# Antibody swaps against calpastatin from Prevotellaceae

Target calpastatin sequence (residues written without a prefix): MNENEYNLQRFVDAQETEYATALSEIRSGGKRSHWIWYIFPQQKGLGHSYNSEYYGLDGTGEARAYLAHPLLGARLREISAALLKHKGRTTIRRLMGSQIDVLKLRTCMQLFDSISPGDIFAEVLDAFFNAKEE

Starting antibody Fv (heavy chain H:, light chain L:, each numbered sequentially): VH: QVQLQQSGPELVRPGVSVKISCKGSGHTFTKYFMHWVRQSHVKSLEWIGVISLDAGFTNYNQRFKGKATMTVDKSSSTAYLELARLTSEDSAIYYCSRTPGKLSKYLEYWGQGTTLTVSS VL: DIMLTQSPLSLPVSLGDQASISCRSSQGYDEDDEEITVEWYLQKPGQSPKLLIYKTSNRASGVPDRFSGSGSGTDFILKISRVEAEDLGVYYCFQSLVFPLTFGGGTKLEIK

Folding the sequences together gives this model.
């Protein structure tokens, strides 16, 4: 087993059925089902849920690998752009469906902004989280 | 069809270790989670832990940390449970069990069980 | 840890009776604000547990429609509309959303 290689396939597998659902829900006004972990990944260590532990990213190294992945990186940017199309028309609380998922989105965007500054992730943070109502 | 074949019964003395195997067949081994569950003398089912065959991911019930070690051999499609420093309290039936996939977490397929007897 | 408490511990019945088995969870939601769901298993003597119901109310493949599951929040129920001899054994509820994964203590369905 290659200890220095990340198993990004776990995200590719989950997204094979879940990405189209997630993108469609965001485009049509908000999240209605449970997909946050596979679509807006989190760093490891936040909780005890099965999904939080299995789909948790191993530090910024795995986040860089995720973003560099031709499918996963493209999808993360695409669904981030889909969020941005709601800027000024609805709240992030309505889009994400729960306060927990708002916080997960925020930490996901902060993580990817830290490794890719000036990217779409900073735009999502500015549009929905900087000094404005949610 | 999914089958989980476990190694046979074990009768051992206290203080030794034992390694129980669970061989899967008829499926892509890396597309699900494998769990270990024990059923003790008092008929209580206890979850021991989960291992993912694709990532080396493990999560152990704290009650079995230091007692149980889960491993996998992808080439033989076999999961293993090693139990260390056995005492009579470890006498139980040990099951492997598999999820239907990675998104559904319930235990759908079960091995036949391996009876471990630790006698003084 | 999520504790699952089953009642009754033993349920004597006559064949043809309706039976109900209760499972109560120590919490109704996980850390991700998802509702707790349970599975139900039947273990007959000398056999491995067999899945009956998953995600609270869905019958597994091949399970007769006399079995039904329901519940929400912290309270879950397995019902058997007409008990048959093959239904006798020990029933367990189980949750698979939060580590450590946990089983209920079991309910023995037996002939009175």
């Amino acid at each position: 087993m290659n200890e220095n290689e990340y198993n990004l396939q776990r995200f590719v597998d989950a997204q094979e059925t879940e990405y189209a659902t997630a993108l469609s829900e965001i485009r049509s006004g908000g999240k209605r089902s449970h997909w946050i972990w596979y679509i807006f990944p989190q760093q490891k260590g936040l909780g005890h849920s099965y999904n939080s532990e299995y789909y948790g990213l191993d530090g910024t190294g795995e986040a860089r690998a995720y973003l560099a992945h031709p499918l996963l990186g493209a999808r993360l940017r695409e669904i981030s752009a889909a969020l941005l199309k709601h800027k000024g028309r609805t709240t992030i609380r309505r889009l994400m469906g729960s306060q927990i998922d708002v916080l997960k989105l925020r930490t996901c965007m902060q993580l990817f902004d830290s490794i890719s500054p000036g990217d779409i992730f900073a735009e999502v943070l500015d549009a929905f989280f900087n000094a404005k109502e949610e | 069809q999914v089958q989980l074949q476990q190694s046979g019964p074990e009768l051992v003395r206290p203080g030794v270790s034992v390694k129980i195997s669970c061989k899967g067949s008829g499926h892509t081994f890396t597309k699900y989670f494998m769990h270990w569950v024990r059923q003790s003398h008092v008929k209580s089912l206890e979850w021991i832990g989960v291992i993912s065959l694709d990532a080396g991911f493990t999560n152990y019930n704290q009650r079995f940390k230091g007692k149980a070690t889960m491993t996998v051999d992808k080439s033989s499609s076999t999961a293993y449970l090693e139990l260390a420093r056995l005492t009579s309290e470890d006498s139980a039936i040990y099951y492997c069990s598999r999820t239907p996939g990675k998104l559904s977490k319930y235990l759908e397929y079960w091995g036949q069980g391996t009876t471990l007897t630790v006698s003084s | 840890d999520i504790m699952l408490t089953q009642s009754p511990l033993s349920l004597p019945v006559s064949l043809g009776d309706q039976a109900s088995i209760s499972c109560r969870s120590s919490q109704g939601y996980d850390e991700d604000d998802e509702e707790i769901t349970v599975e139900w298993y039947l273990q007959k003597p000398g056999q491995s547990p067999k899945l009956l119901i998953y995600k609270t109310s869905n019958r597994a493949s091949g399970v007769p429609d006399r079995f039904s599951g329901s519940g929400s929040g912290t309270d879950f129920i397995l019902k058997i509309s007409r008990v048959e001899a093959e239904d006798l054994g020990v029933y367990y509820c189980f949750q698979s959303l939060v580590f450590p994964l946990t089983f209920g203590g079991g309910t023995k369905l037996e002939i009175k």

All structures and binding outcomes here are predictions from modeled complexes, not measurements.

## Candidate 1: H:F33M/H:G56S/H:P100A

In which direction do these swaps push binding?

Prediction: Sharply upward. This candidate replaces the starting design as the reference.

In CDR-H2, H:S56 adds a hydrogen bond to target N7, where glycine made no steady contact. In CDR-H1, H:M33 keeps the phenylalanine's contact with target Y54 but gives up Y50. Position H:100 in CDR-H3 has no steady contact before or after. The new bond may help, but no single swap can take the credit.

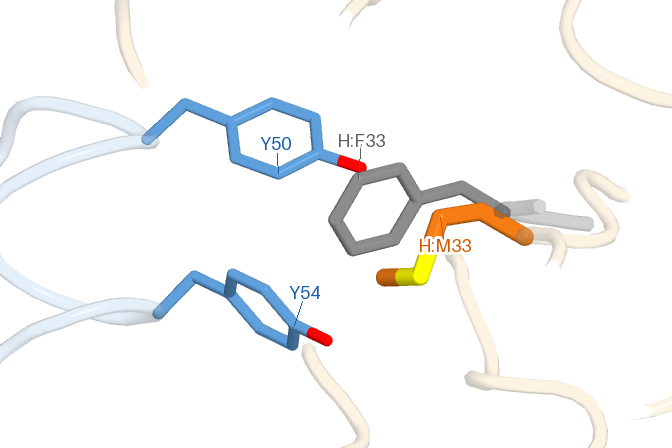
H:F33M beside Y50 and Y54, with the old side chain gray, the new one orange and target residues blue. The close-ups each come from a single predicted structure, whose polar contacts are dashed; the discussion ignores those that don't recur across predictions.

## Candidate 2: L:L97V

Does L:L97V, in CDR-L3, improve binding to the target?

Prediction: No, it makes binding worse. The reference keeps leucine.

Both residues form a backbone-to-backbone hydrogen bond with target Y50. Valine is shorter and branches nearer the backbone, but the contacts do not explain the decline.

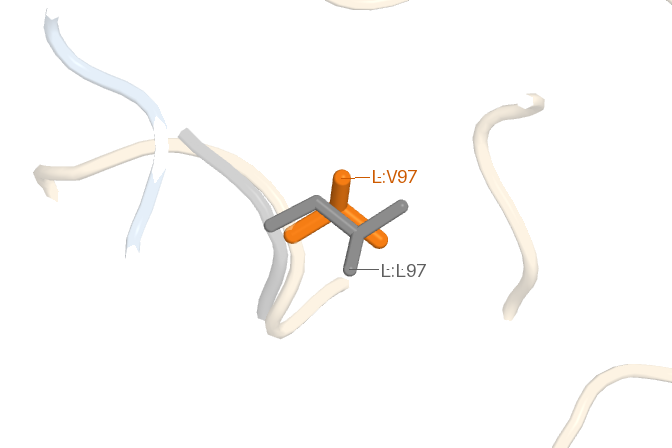
L:L97V, with no target residue near enough to draw.

## Candidate 3: H:M33Y

True or false: H:M33Y strengthens binding to the target.

Prediction: False; binding gets much weaker. Methionine stays.

H:M33 rests against target Y54. With tyrosine, the complex cannot be modeled reliably, so there are no new contacts to interpret.

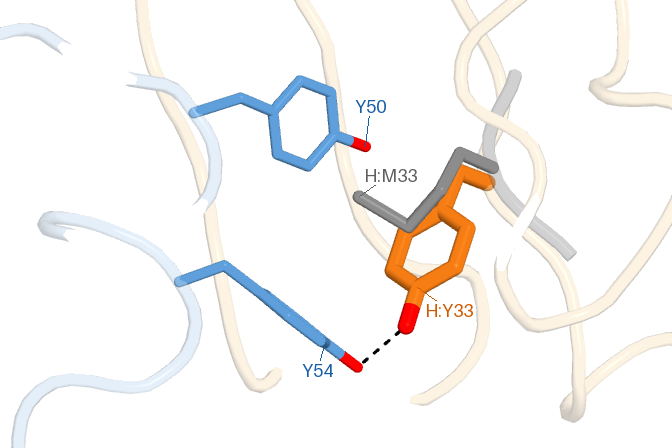
H:M33Y with target Y50 and Y54.

## Candidate 4: L:Y29F

How does predicted affinity change with L:Y29F, in CDR-L1?

Prediction: It holds about steady, and the swap is not kept.

Either ring lies against target S49, which suggests that the tyrosine hydroxyl contributes little.

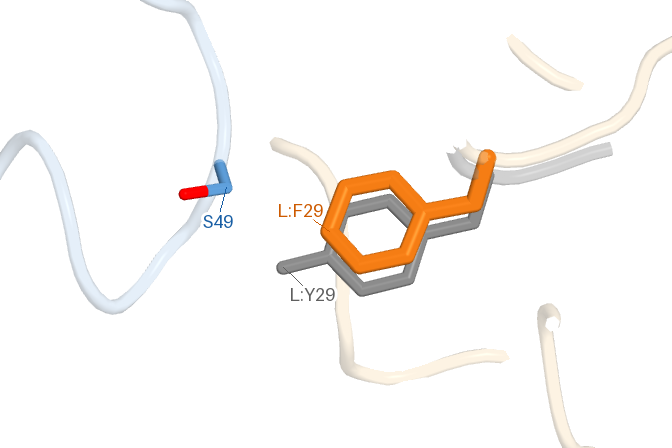
L:Y29F beside target S49.

## Candidate 5: L:D32Y

Can L:D32Y, in CDR-L1, be regarded as beneficial for engaging the target?

Prediction: Yes, it is beneficial, and this becomes the reference.

Aspartate hydrogen-bonds to target W37 and forms a salt bridge with K104, but sits near the like-charged D101. Tyrosine lies against W37 and S52 and hydrogen-bonds to S52, while L:E34 takes over the bonds to W37 and K104. The gain plausibly comes from adding ring contact and easing repulsion while a neighbor preserves the charge pairing.

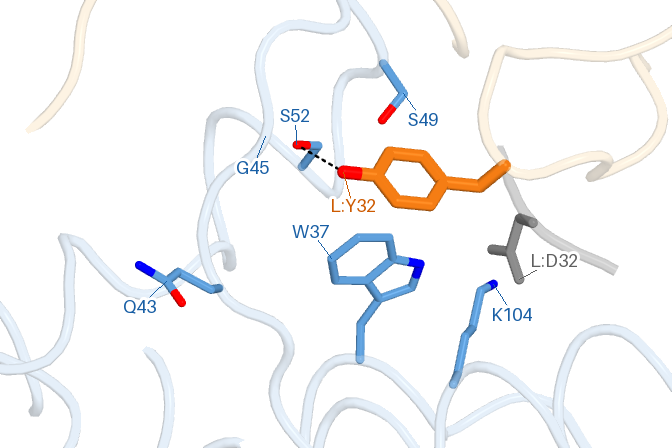
L:D32Y near target W37, S52 and K104, with the old binder laid onto the new pose.

## Candidate 6: H:S56R/L:D33S/L:F99Y

In which direction does this combination push binding?

Prediction: Downward. The reference stands.

H:R56 retains the hydrogen bond to target N7, and L:S33 only grazes I100, as aspartate did. In CDR-L3, L:Y99 keeps the contacts with target Y50 and E53 and the backbone bond to H48, adding packing against H48. Elsewhere, H:K105 loses its bond to target N51. These modest changes identify no clear cause.

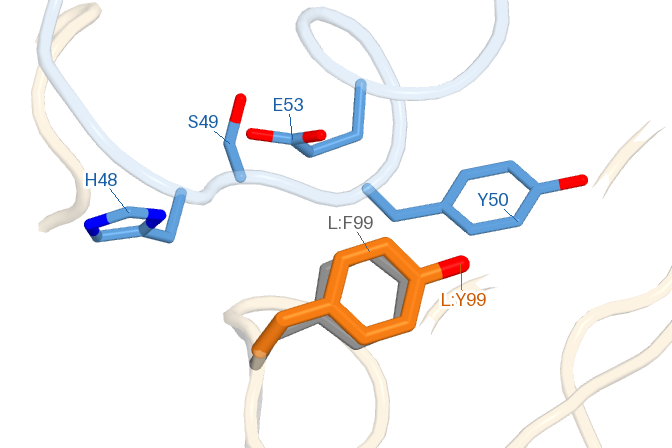
L:F99Y with target H48, S49, Y50 and E53.

## Candidate 7: H:K105V/L:E31H/L:E34H

Do these swaps improve binding to the target?

Prediction: No, they make it much worse, and none is kept.

L:E31 hydrogen-bonds to the target's H48–S49 loop, and L:E34 bonds to W37 and K104. The histidines make only glancing contacts. In CDR-H3, H:V105 still meets target Y50 but loses the bond to N51, and the whole pose shifts. Dismantling this polar network probably matters, though each swap's share is unknown.

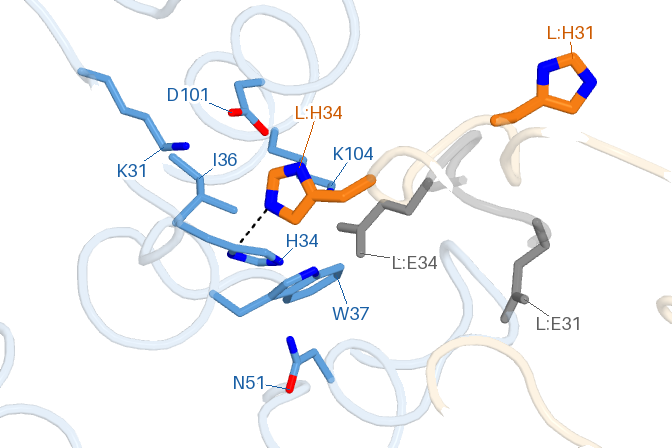
L:E34H and L:E31H with target residues including H34, W37, D101 and K104.

## Candidate 8: H:K31S/H:F57Y/L:Y32D

True or false: this set strengthens binding to the target.

Prediction: False; binding gets weaker. The reference is unchanged.

In CDR-H1, H:S31 loses lysine's salt bridge to target D13. In CDR-H2, H:Y57 keeps contact with Y54 but not E53. L:D32 reclaims the bonds to target W37 and K104 at the expense of L:E34 and gives up S52. Undoing the earlier favorable swap likely contributes, but it is not isolated here.

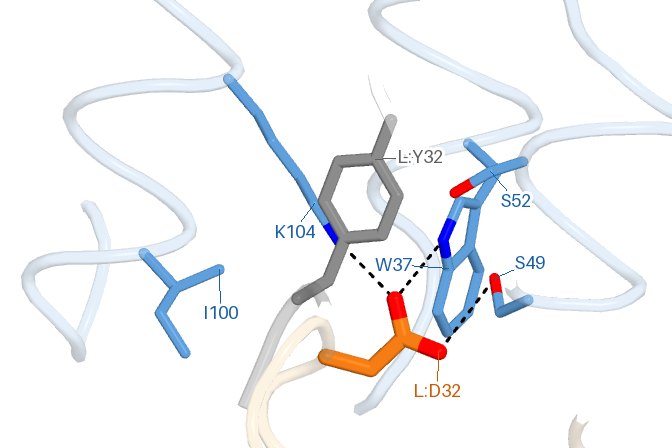
L:Y32D near target W37, S52 and K104, with the old binder laid onto the new pose.

## Candidate 9: L:E31M

What happens to predicted affinity with L:E31M?

Prediction: It falls steeply. Glutamate stays.

The glutamate nestles against target G47 and S49, hydrogen-bonding to the backbone of H48 and S49 and to the S49 side chain. Methionine merely brushes I100, and L:Y32 loses hold of S52. A carboxylate accepts hydrogen bonds far better than a thioether, which is probably why it suits this loop.

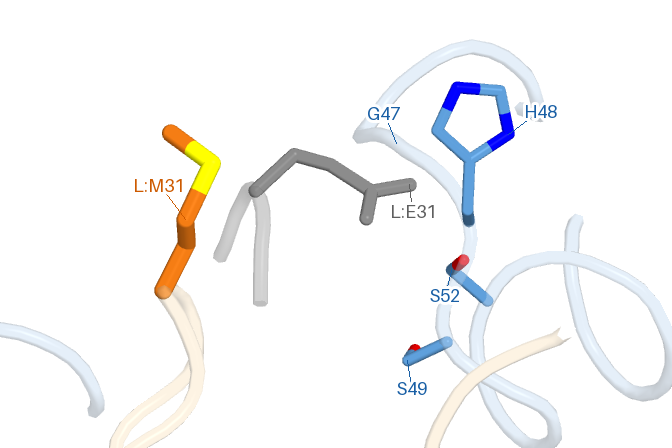
L:E31M with target G47, H48, S49 and S52.

## Candidate 10: H:N59L/H:L103Y/L:D33Y

Can these swaps be regarded as beneficial for engaging the target?

Prediction: No, they are strongly detrimental and are dropped.

In CDR-H3, H:L103 fits against the target's helical residues A14, E18 and Y38. Tyrosine leaves E18 and Y38 to hydrogen-bond with the backbone of D13 and A14. H:L59 makes fuller contact with target E53 than asparagine did, and L:Y33 still just skims I100. Losing the leucine's fit may outweigh the new bonds, although the other swaps could contribute.

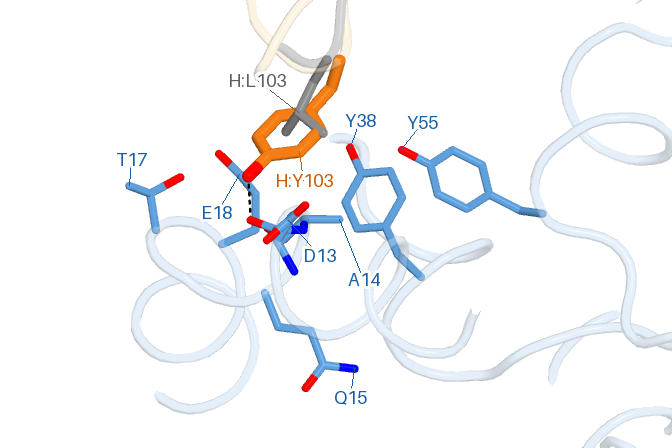
H:L103Y with target residues including D13, A14, E18 and Y38.

## Candidate 11: H:M33Y

In which direction does H:M33Y push binding now that the reference carries L:Y32?

Prediction: Downward. Methionine stays again.

This time tyrosine has interpretable contacts: it touches target Y54, as methionine does, and adds a hydrogen bond to it. That does not explain the loss, but it shows that an extra bond need not raise predicted affinity.

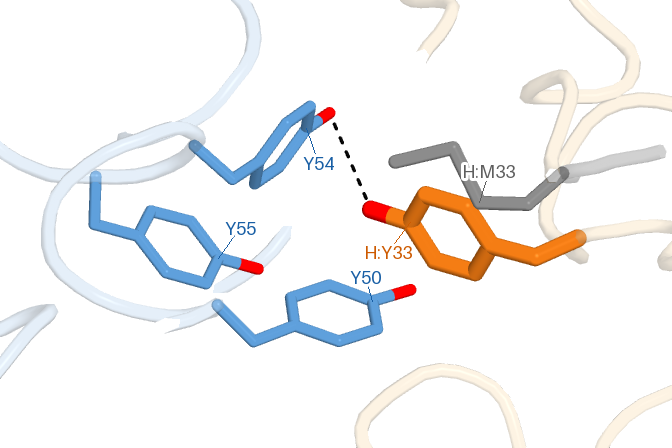
H:M33Y with target Y50, Y54 and Y55.

## Candidate 12: H:L103S

Does H:L103S improve binding to the target?

Prediction: No, it makes binding worse. Leucine is retained.

Serine trades leucine's packing against target A14, E18 and Y38 for faint contact with A14 and Y55. A small polar side chain seems unable to fill this space.

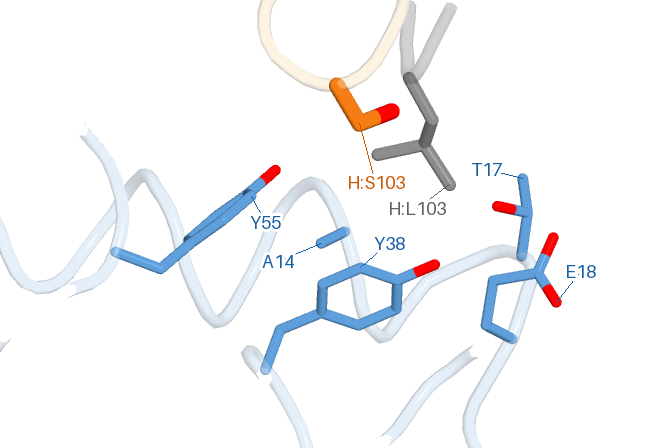
H:L103S with target A14, T17, E18, Y38 and Y55.

## Candidate 13: L:E31T/L:Y32M/L:E34H

True or false: these CDR-L1 swaps strengthen binding.

Prediction: False; binding gets far weaker. The reference holds.

L:T31 has no steady contact, abandoning the target's G47–S49 loop. L:M32 keeps W37 and gains L46 and a backbone hydrogen bond to K104, but loses S52. L:H34 bonds to target H34 in place of W37 and K104. Given candidate 9, removing L:E31 is a likely contributor.

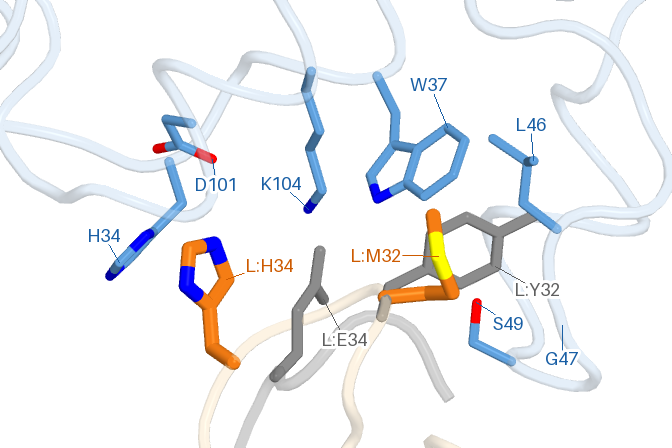
L:Y32M and L:E34H with target residues including H34, W37, L46 and K104.

## Candidate 14: L:S96A

How does predicted affinity respond to L:S96A, in CDR-L3?

Prediction: It falls, so serine stays.

Both residues sit at the edge of contact with target Y50. Elsewhere, L:Y32 loses its hydrogen bond to S52. The serine hydroxyl may support the light-chain loops indirectly, since its own target contacts offer no explanation.

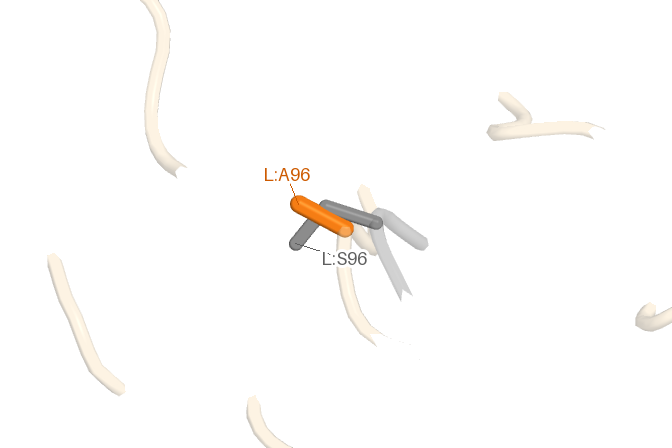
L:S96A, with no target residue near enough to draw.

## Candidate 15: H:M33H

Can H:M33H be regarded as beneficial for engaging the target?

Prediction: Yes, it is beneficial, and this becomes the reference.

Histidine keeps methionine's contact with target Y54 and adds packing and a hydrogen bond with Y50. H:H35 now engages Y50 in the same ways, and H:D54 bonds to N7. Meanwhile H:K105 loses its bond to N51, L:D30 its contact with S49, and L:E31 a bond to S49. A compact polar ring appears to fit beside the target's tyrosines better than methionine or the bulkier tyrosine.

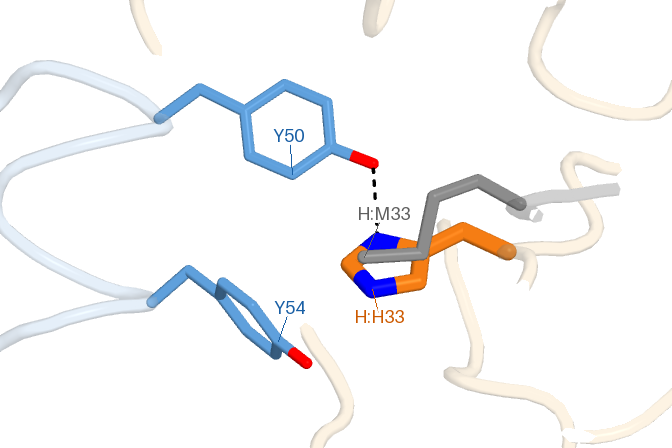
H:M33H beside target Y50 and Y54.

## The resulting design

Candidate 15 is the best overall. It carries H:F33H/H:G56S/H:P100A/L:D32Y, has a confidently modeled interface and is predicted to bind far better than the start.

Final sequence: VH: QVQLQQSGPELVRPGVSVKISCKGSGHTFTKYHMHWVRQSHVKSLEWIGVISLDASFTNYNQRFKGKATMTVDKSSSTAYLELARLTSEDSAIYYCSRTAGKLSKYLEYWGQGTTLTVSS VL: DIMLTQSPLSLPVSLGDQASISCRSSQGYDEYDEEITVEWYLQKPGQSPKLLIYKTSNRASGVPDRFSGSGSGTDFILKISRVEAEDLGVYYCFQSLVFPLTFGGGTKLEIK

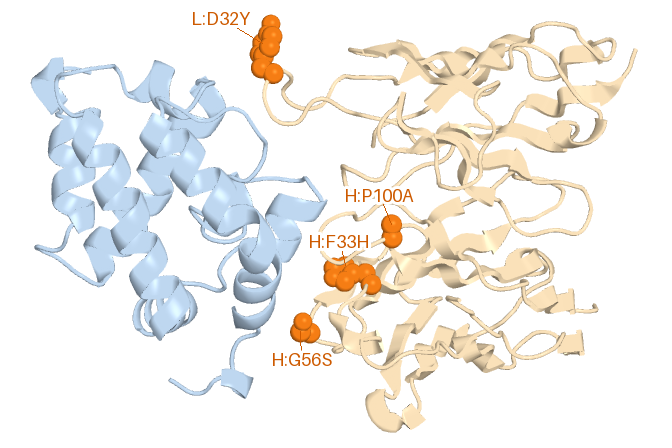
The whole final complex, with the target pale blue, the binder pale orange and side chains that differ from the start as orange spheres.

## What this target wants from a binder

The predictions favor surrounding target Y50 and Y54. Histidine is preferred at H:33, supported by H:H35, the aromatic rings of H:F57 and L:F99, and the long side chain of H:K105. Nearby, leucine beats valine at L:97 and serine beats alanine at L:96.

Against target A14, E18 and Y38, they favor a medium-sized hydrophobic side chain, leucine, at H:103. Around it, H:K31 and H:K102 pair with target D13 and E16, while H:D54 and H:S56 hydrogen-bond to N7, though none of these polar residues is tested alone.

In CDR-L1, they favor glutamate at L:31 and tyrosine over aspartate at L:32. Single swaps support both choices, although neither residue is among the final model's main contacts. L:E34 holds target W37 there, but is only ever replaced alongside L:E31.

The predictions argue against tyrosine at H:33, serine at H:103 and, most consistently, removing L:E31: every candidate without that glutamate is predicted to bind far worse.